The target is a pentatricopeptide repeat-containing protein from Rubus argutus, and the sequence used may be one domain of it. Proteins of this family are built from repeated pairs of helices and typically bind RNA. The binder is a nanobody of 125 residues, numbered here sequentially along the chain. No binding has been measured for any design described here: structures and outcomes alike are computed.

Target sequence: MKDLDCKANTVTYNVLMQMFAESKSTDMVLKLKKEMDENEVEPNGNTYKVLISMYCAMGHWNNAYKFCREMIEEKCLKPSMPVYEMVLKQLRKAGQLRKHEELVETMVDRGFATRPLAV

Starting nanobody sequence: DVQLVESGGGLVQPGGSLRLSCAASGRTISNDLMGWFRQAPGKEREFVVAILNNFIFDDAVSLEGRFTISRDNAKNTVYLQINSLRPEDTAVYYCASVSYTPNGGDDDPDFISYWGQGTLVTVSS

Predicted starting complex, target first:
């Protein structure tokens, strides 16, 4: 990739990742995320929104869950409510009730969400 | 009402060249990520090249540097120069944009993507 590593910022990586995610080029999205990390460019909420949305659209609940946990636990970022609900939906569809409850507990414990009444 | 309209496709001989245009209306694209994709019959859409500000992103190893993007902000248009055309370059070529719209401090801004209708490039064998 030409010259992204010297002058690229978080916005540059995010829009490129979004374009690749929409073309279903999963390998390129992950390559950009890795390059971003190697160049010490900090991911933000938009970075994780692209990754999580892509995996949710593919039905890949495990990867969506892993990036959501990384976002919260490693990067200390609050998922937006749409992102959080998207991951919960994928976990319910996949029958992953334990991971669903673990994510709800994490979000509630961090003060990011309230426990749903009828989930 | 945002539209991206590709033009410049057609039938060419191997080794020839074409310049595709993508004219945008309804929004100024000077600050957008603008990209070119292609889709050959029966294949998935494939990334060709993109431009954001003065940075160009491509896969020069896979495409051997035959594809060059440029932008004319005064005409609100991006171009794709395709050189040394080969039969495997036969595809519908799409222009795309990604814009970045802030929506407030609590949520990340929405990405809004626009796609053109495509222009067919046919390279005869």
């Amino acid at each position: 990739m030409k010259d992204l590593d010297c002058k690229a910022n978080t916005v540059t990586y995010n829009v490129l990742m979004q374009m690749f995610a929409e073309s279903k080029s999963t390998d390129m999205v992950l390559k950009l995320k890795k390059e971003m990390d190697e160049n010490e460019v900090e991911p933000n909420g938009n970075t994780y929104k692209v990754l999580i949305s892509m995996y949710c659209a593919m039905g890949h609940w495990n990867n969506a869950y892993k990036f959501c946990r990384e976002m919260i636990e490693e990067k200390c970022l609050k998922p937006s409510m749409p992102v959080y609900e998207m991951v919960l939906k994928q976990l319910r569809k996949a029958g992953q009730l334990r991971k669903h409850e673990e994510l709800v507990e994490t979000m509630v414990d961090r003060g990011f969400a309230t426990r749903p009444l009828a989930v | 009402d945002v539209q991206l309209v590709e033009s410049g496709g057609g039938l060419v001989q191997p080794g020839g060249s074409l310049r595709l245009s993508c004219a945008a209306s309804g929004r100024t694209i000077s600050n957008d990520l603008m990209g070119w994709f292609r889709q050959a019959p029966g294949k998935e859409r494939e990334f060709v090249v993109a431009i954001l500000n003065n940075f160009i992103f491509d896969d020069a190893v896979s495409l051997e540097g035959r594809f060059t993007i440029s932008r004319d902000n005064a005409k609100n248009t991006v171009y794709l120069q395709i050189n040394s055309l080969r039969p495997e370059d036969t595809a519908v070529y799409y222009c795309a944009s990604v814009s970045y719209t802030p929506n407030g401090g609590d949520d990340d801004p929405d990405f809004i993507s626009y796609w053109g209708q495509g222009t067919l490039v046919t390279v005869s064998s």

The starting design has no reliable placement on the target. The calculation yields a nanobody and a target but no trustworthy view of how they meet, so no contact can be assigned to any binder residue. This design is the first reference, and each trial is compared with the best design so far.

Trial 1 combines L33I in CDR1, A50S in CDR2, and V98E and S113G in CDR3. The set is predicted to bind worse than the reference, which stays in place. Neither design has a dependable placement, so there are no contacts to explain the result. The four mutations differ widely in character: L33I only reshapes a greasy side chain, A50S adds a small polar group, V98E puts a negative charge where a hydrophobic residue was, and S113G removes a hydroxyl. Their effects cannot be separated.

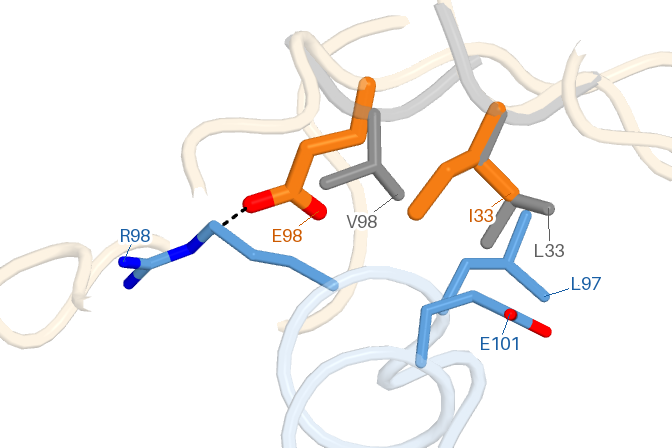
Close-up of L33I and V98E near target residues L97, R98 and E101, with the old binder laid onto the new pose; old side chains are gray, new ones orange and target residues blue. These views use one predicted model apiece and draw its polar contacts as dashes; the discussion ignores those that don't recur across predictions.

Trial 2 joins L33D in CDR1 + F57V in CDR2. This pair is also disfavored by the calculation, and the reference is kept. L33D exchanges a hydrophobic side chain for a charged one, while F57V keeps the hydrophobic character but loses the aromatic ring and much of the bulk. With the placement still unsettled before and after, the contacts cannot show which change matters.

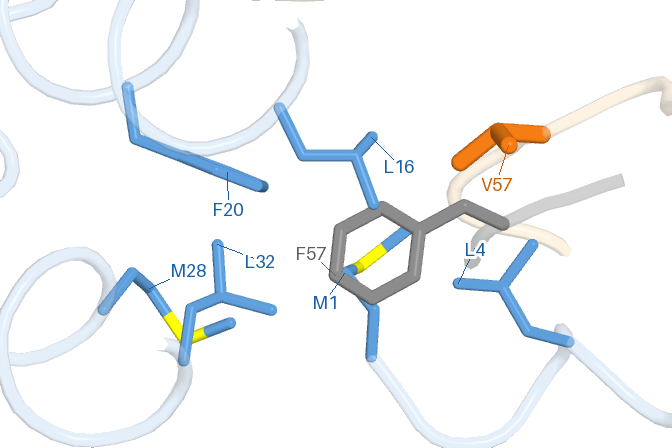
Close-up of F57V near target residues M1, L4, L16, F20, M28 and L32.

Trial 3 makes a single mutation, D58S in CDR2. It is predicted to be harmless, ranking about level with the reference, and it is not carried forward. The change removes a negative charge and leaves a small polar side chain. No contact can be assigned to either residue, so the result says only that the calculation is indifferent to this swap in this design.

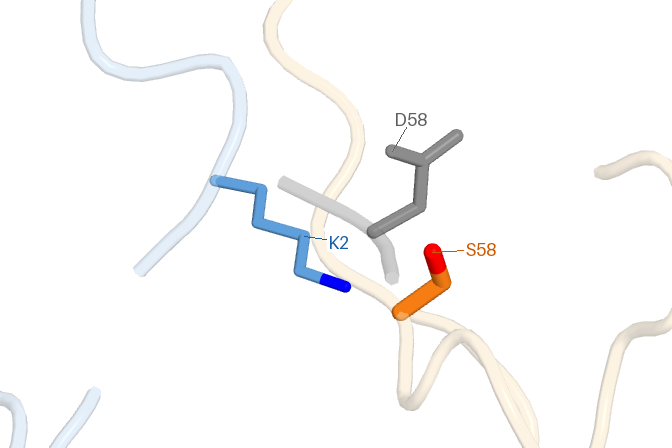
Close-up of D58S near target residue K2.

Trial 4 changes two neighbors in CDR3, D108E + P109G. Together they are predicted to improve binding by a large margin, and the double mutant becomes the reference. The nanobody now has an interface that can be read. E108 keeps the negative charge on a longer side chain and makes slight contact with the target's N46, while the backbone of G109 hydrogen-bonds to the target's K49. A likely reason is that glycine frees a stretch of loop that proline holds stiff, although the two mutations are not tested apart.

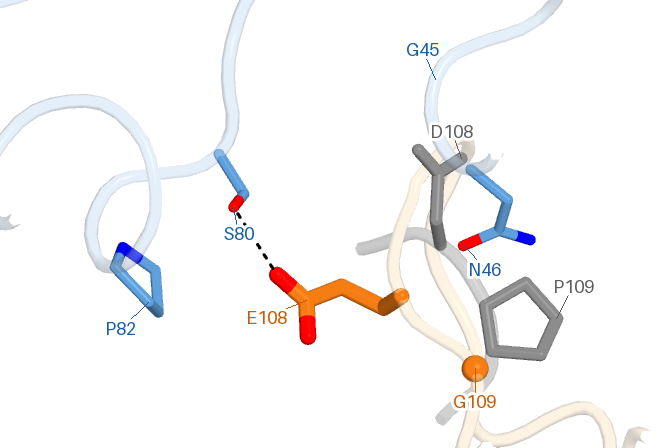
Close-up of D108E and P109G near target residues G45, N46, S80 and P82.

Trial 5 tests D106T in CDR3. The calculation sees no real difference from the reference, and the mutation is not adopted. D106 has only light contact with the target's G45 and N46, and T106 has no lasting contact at all. So little is lost that a neutral result is unsurprising.

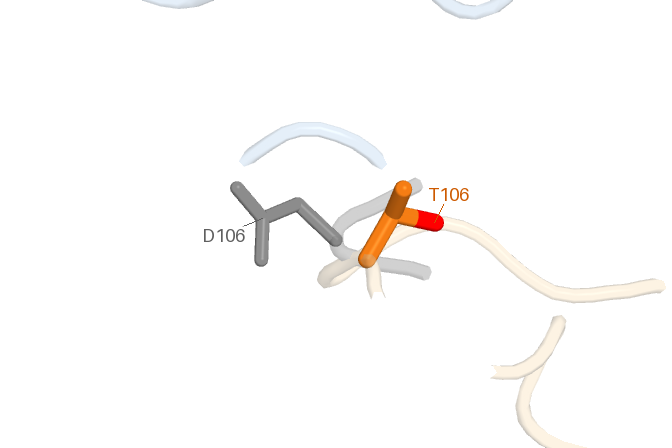
Close-up of D106T, with no target residue close enough to be drawn.

Trial 6 pairs G35R in CDR1 with F111L in CDR3. The double mutant underperforms in silico by a wide margin, and the reference is unchanged. In the reference, G35 lightly touches the target's M19, while F111 packs against N14, V15, Q18 and V50. In the variant neither position has a dependable contact, because the placement itself is lost. Arginine brings bulk and charge to a spot that holds no side chain, and leucine gives up the aromatic ring; either could contribute, and the trial does not say which does.

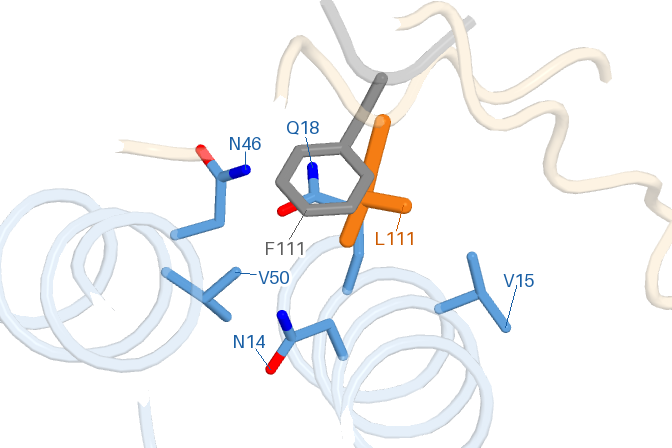
Close-up of F111L near target residues N14, V15, Q18, N46 and V50, with the variant laid onto the earlier design's pose.

Trial 7 brings together A50G + L52P in CDR2 and Y100F + D107S in CDR3. The combination is predicted to be strongly harmful and is dropped. In the reference, A50 grazes the target's M19 and L52 packs on T12. Y100 packs on N46 and hydrogen-bonds to it, and D107 packs on G45 and S80 while its side chain hydrogen-bonds to the backbone of S80. The variant has no reliable placement, so all of these contacts go. Y100F removes a hydroxyl and D107S a charge, which probably weakens the polar contacts, but with four changes at once no single one can be blamed.

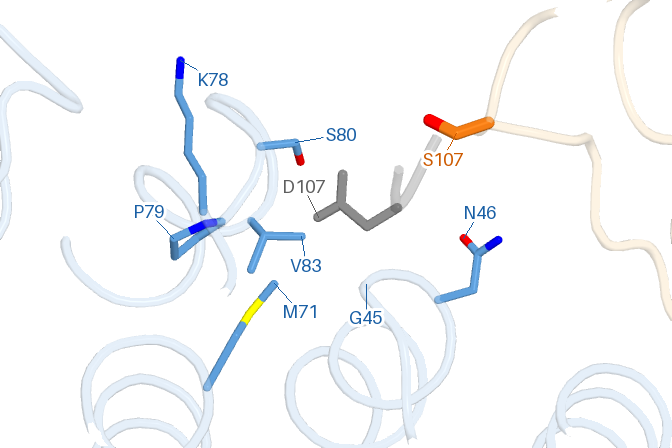
Close-up of D107S near target residues G45, N46, M71, K78, P79, S80 and V83, with the variant laid onto the earlier design's pose.

Trial 8 couples F57T in CDR2 with G109A in CDR3. Binding is predicted to be much worse, and the reference remains. F57 packs on the target's L16, F20, M28 and L32, an oily group of side chains; T57 keeps only L16. At the other site, the backbone of A109 still hydrogen-bonds to K49 and also to N46, and the unchanged Y100 gains packing on V15. The visible loss is therefore at position 57, where a small, partly polar side chain probably covers the hydrophobic surface poorly. That points toward F57T without proving it.

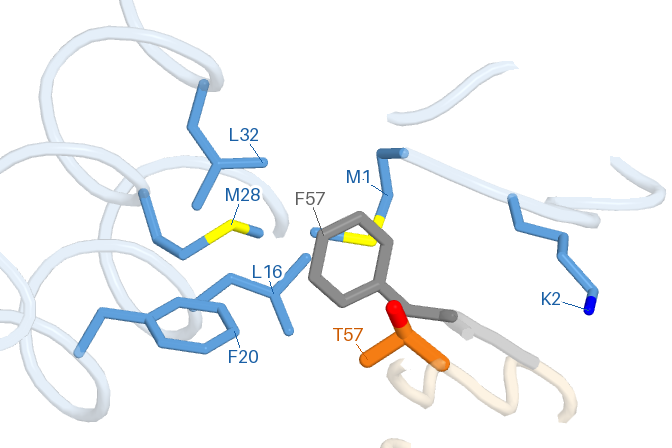
Close-up of F57T near target residues M1, K2, L16, F20, M28 and L32.

Trial 9 makes one change in CDR2, I56P. It is predicted to impair binding severely, and the reference holds. I56 itself does little at the interface, only skimming the target's M1 and L4, yet the variant loses its dependable placement altogether. The lost contacts are too slight to account for this. Proline's rigidity may disturb the loop that carries neighboring residues.

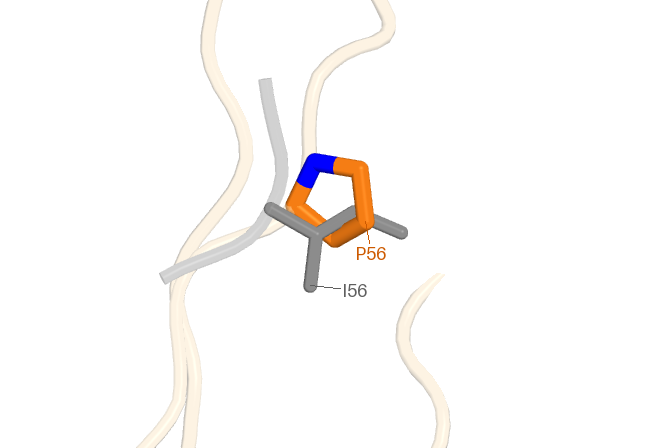
Close-up of I56P, with no target residue close enough to be drawn.

Trial 10 applies F57K in CDR2 and S97F, S99Y and S113N in CDR3. The set is heavily disfavored by the calculation, and the reference stays. Before the change, F57 covers L16, F20, M28 and L32, S97 lightly meets M19, S99 has no lasting contact, and S113 hydrogen-bonds to the target's E22. Afterward no placement can be trusted. A charged lysine is a poor match for the oily group that F57 faces, which may be part of the cause, but the two added aromatic rings and S113N are tested in the same step.

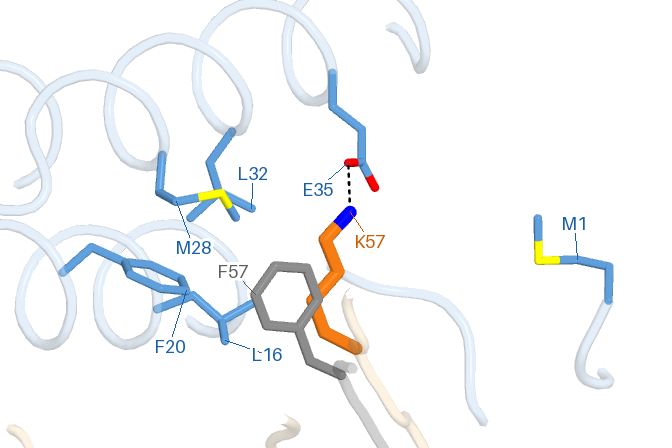
Close-up of F57K near target residues M1, L16, F20, M28, L32 and E35.

Trial 11 isolates A50I in CDR2. This lone mutation is predicted to be very harmful, and it is not kept. A50 has only a light touch on the target's M19, and I50 leaves the design without a reliable placement. Since isoleucine is hydrophobic like alanine, size is the more likely problem: there may be no room for the extra bulk.

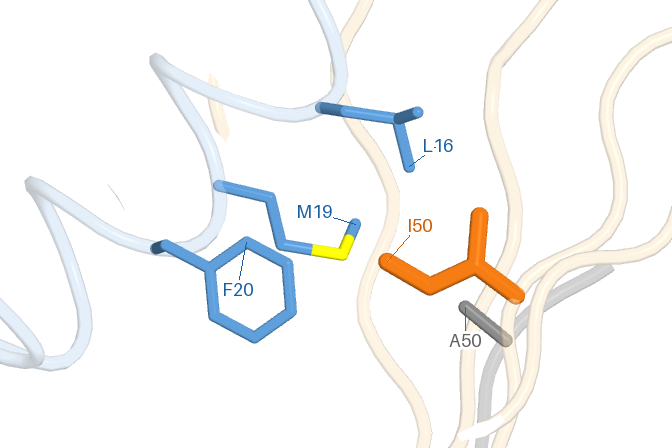
Close-up of A50I near target residues L16, M19 and F20.

Trial 12 also makes a single change, S99N in CDR3. It outperforms the reference in silico and takes its place. S99 has no lasting contact with the target; N99, a larger polar residue, makes a light one with V15. Meanwhile the neighboring Y100 loses its hydrogen bond to N46. One slight contact gained and one hydrogen bond lost do not explain the improvement, so its cause stays open.

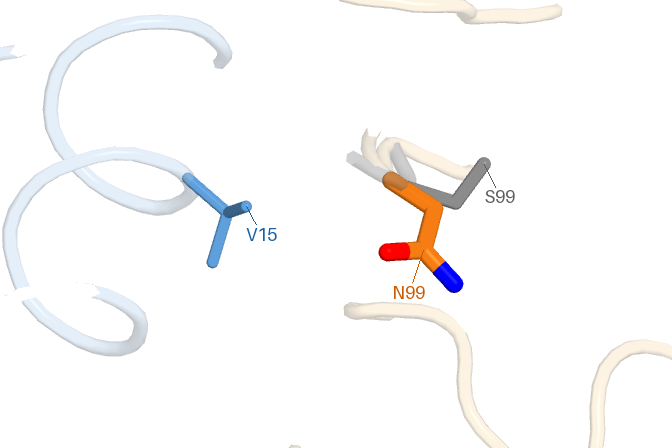
Close-up of S99N near target residue V15.

Trial 13 combines D58H + D59S in CDR2 with Y100V + D107T in CDR3. The set is predicted to bind better, and all four mutations enter the reference. The contacts alone would not suggest this. Positions 58 and 59 have no lasting contact before or after. Y100 packs on the target's V11 and N46 and hydrogen-bonds to N14, whereas V100 only brushes V15 and N46. D107 has light contact with N44 and N46, and T107 has light contact with G45 and N46. Three negative charges disappear, but whether that helps cannot be read from the interface, nor can the gain be assigned to any one mutation.

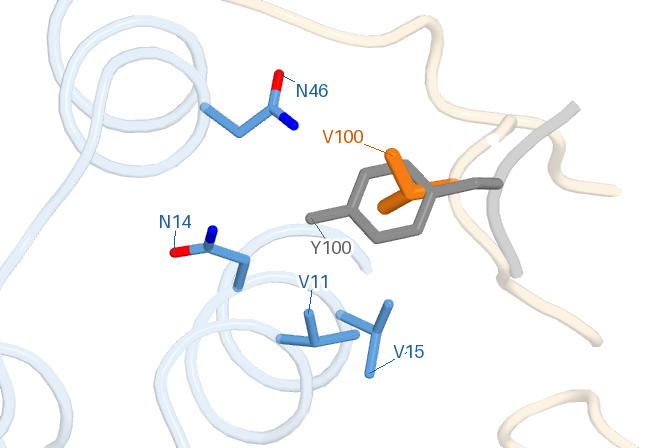
Close-up of Y100V near target residues V11, N14, V15 and N46.

Trial 14 joins L33I in CDR1 with A96L, E108Q and F111Q in CDR3. The result is predicted to be far worse, and none of the four is retained. In the reference, L33 packs on the target's V15, L16 and M19, and A96 lightly touches M19. E108 packs on G45, K49 and S80 and hydrogen-bonds to S80, while F111 packs on N14, V15, Q18, N46 and V50. The variant has no reliable placement. E108Q removes a negative charge beside the positively charged K49, and F111Q puts a polar chain where an aromatic ring meets V15 and V50; both are plausible contributors, neither is isolated.

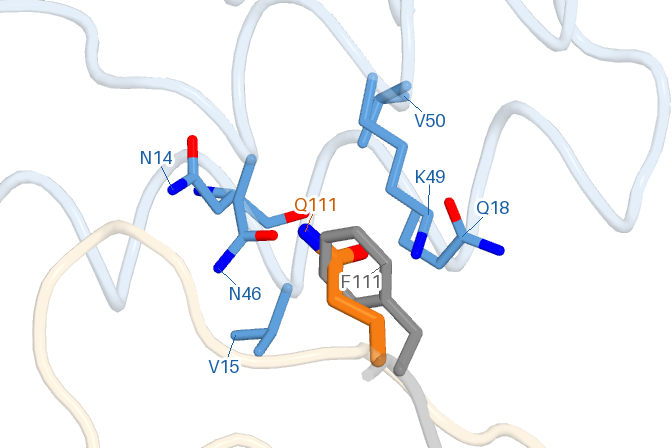
Close-up of F111Q near target residues N14, V15, Q18, N46, K49 and V50, with the variant laid onto the earlier design's pose.

Trial 15 makes L52S + F55G in CDR2 and E108L + G109T in CDR3. Computed binding suffers badly, and the reference is retained. L52 packs on the target's T12, F55 on K7, and E108 on G45, K49 and S80 with a hydrogen bond to S80; the backbone of G109 hydrogen-bonds to N46 and K49. None of this survives as a dependable contact. Two hydrophobic side chains shrink and one charge vanishes, so the loss is probably shared, though the trial cannot divide it.

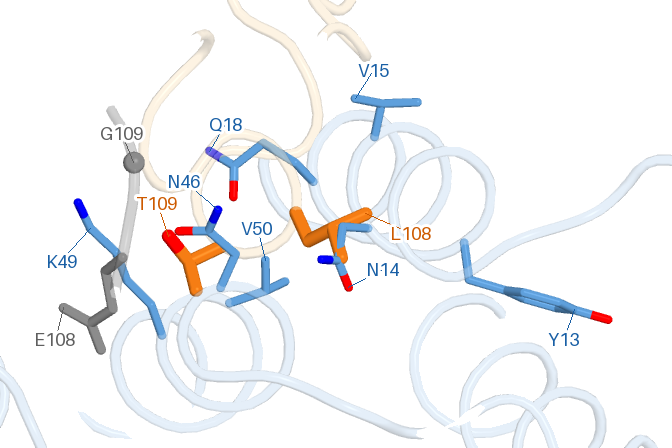
Close-up of E108L and G109T near target residues Y13, N14, V15, Q18, N46, K49 and V50, with the variant laid onto the earlier design's pose.

Trial 16 places G109Q + F111M together in CDR3. The pair is predicted to be harmful, though less drastically than many other combinations, and the reference stands. M111 still packs on the target's N14, V15, Q18 and N46 but loses V50. Q109 has no lasting contact, so the backbone hydrogen bonds that G109 makes to N46 and K49 are gone. Methionine is hydrophobic and fairly large, which may be why much of the packing persists.

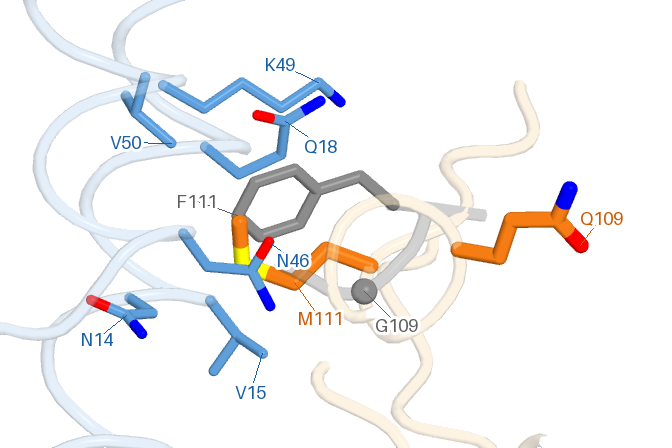
Close-up of F111M and G109Q near target residues N14, V15, Q18, N46, K49 and V50.

Trial 17 introduces four aromatic side chains, L33W in CDR1 and E108Y, G109Y and F111H in CDR3. The variant is predicted to bind much worse and is set aside. The contacts of L33 with V15, L16 and M19, of E108 with G45, K49 and S80, of G109 with N46 and K49, and of F111 with its five target residues all lose their reliable placement. Added bulk at 33 and 109 and the lost charge at 108 may each contribute. Aromatic character alone is evidently not enough.

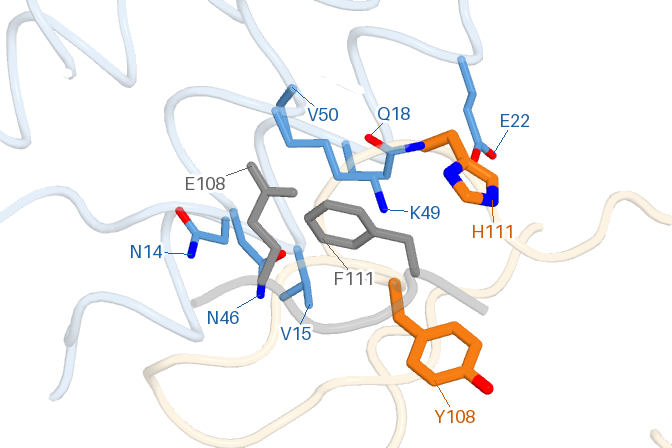
Close-up of E108Y and F111H near target residues N14, V15, Q18, E22, N46, K49 and V50, with the variant laid onto the earlier design's pose.

Trial 18 tests S59D in CDR2 + F111Y in CDR3. The calculation strongly disfavors the pair, and the reference is kept. Y111 retains packing on the target's N14, V15, Q18 and N46 and gains a hydrogen bond to N14, but it loses V50. D59 restores a negative charge and lightly touches M28. The added hydroxyl may suit the hydrophobic side of this site poorly, yet the contacts lost are too few to explain so large a drop.

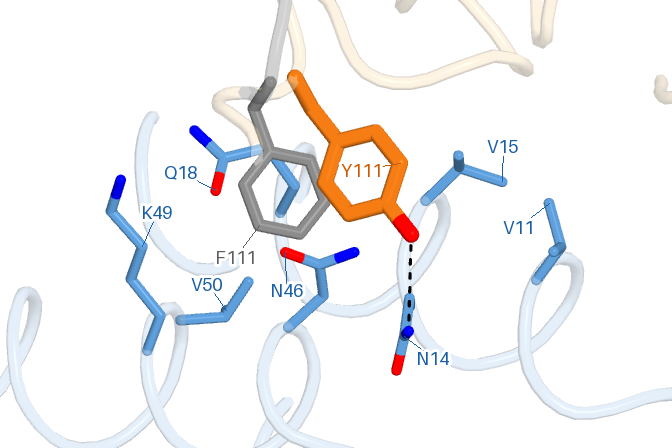
Close-up of F111Y near target residues V11, N14, V15, Q18, N46, K49 and V50.

The overall best is the design from trial 13, which carries D58H, D59S, S99N, Y100V, D107T, D108E and P109G. It is predicted to bind far better than the starting design, and its modelled interface is a confident one.

Best nanobody sequence: DVQLVESGGGLVQPGGSLRLSCAASGRTISNDLMGWFRQAPGKEREFVVAILNNFIFHSAVSLEGRFTISRDNAKNTVYLQINSLRPEDTAVYYCASVNVTPNGGDTEGDFISYWGQGTLVTVSS

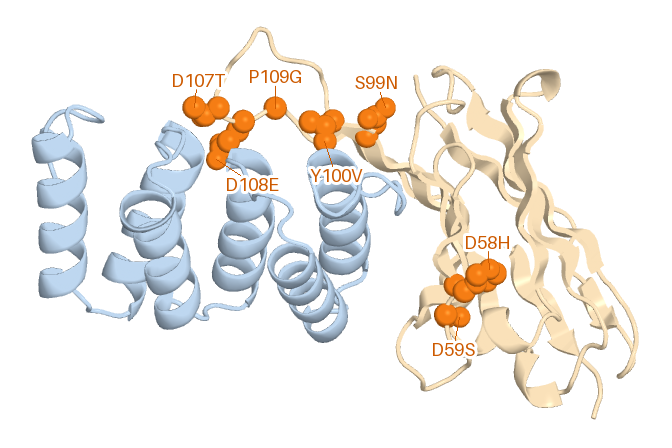
The whole final complex, with the target pale blue, the binder pale orange and the side chains that differ from the start shown as orange spheres.

What the predictions favor is a hydrophobic core with a polar rim. The core lies against target residues V15, L16, M19, F20 and V50. Binder residues L33, V98 and F111 fill much of it, helped by F57 and by the framework residues F37 and F47. F111 is best left as phenylalanine: leucine, glutamine, methionine, histidine and tyrosine all rank worse there, though always alongside other mutations. F57 also calls for a large hydrophobic side chain, since valine, threonine and lysine fare worse in combinations. Isoleucine, aspartate and tryptophan do no better at L33, again never alone.

The rim is set by the target's N46, K49 and S80. Glutamate at 108 suits it, with its charge near K49 and a hydrogen bond to S80, and glycine at 109 offers backbone hydrogen bonds to N46 and K49. Replacements at both positions rank worse, always in company. D110 adds a salt bridge with K49, while S113 and W115 hydrogen-bond to E22; D110 and W115 are never varied, so their importance is inferred from contacts alone.

In CDR2, position 50 should stay small, as A50I alone is predicted to be very harmful, and proline should be avoided at 56. L52 and F55 add hydrophobic contact with T12 and K7, and the combinations that replace them rank far worse. Positions 58 and 106 look tolerant, since D58S and D106T change little on their own. Asparagine at 99 is favored by itself, while the benefit of D58H, D59S, Y100V and D107T is known only for the four together.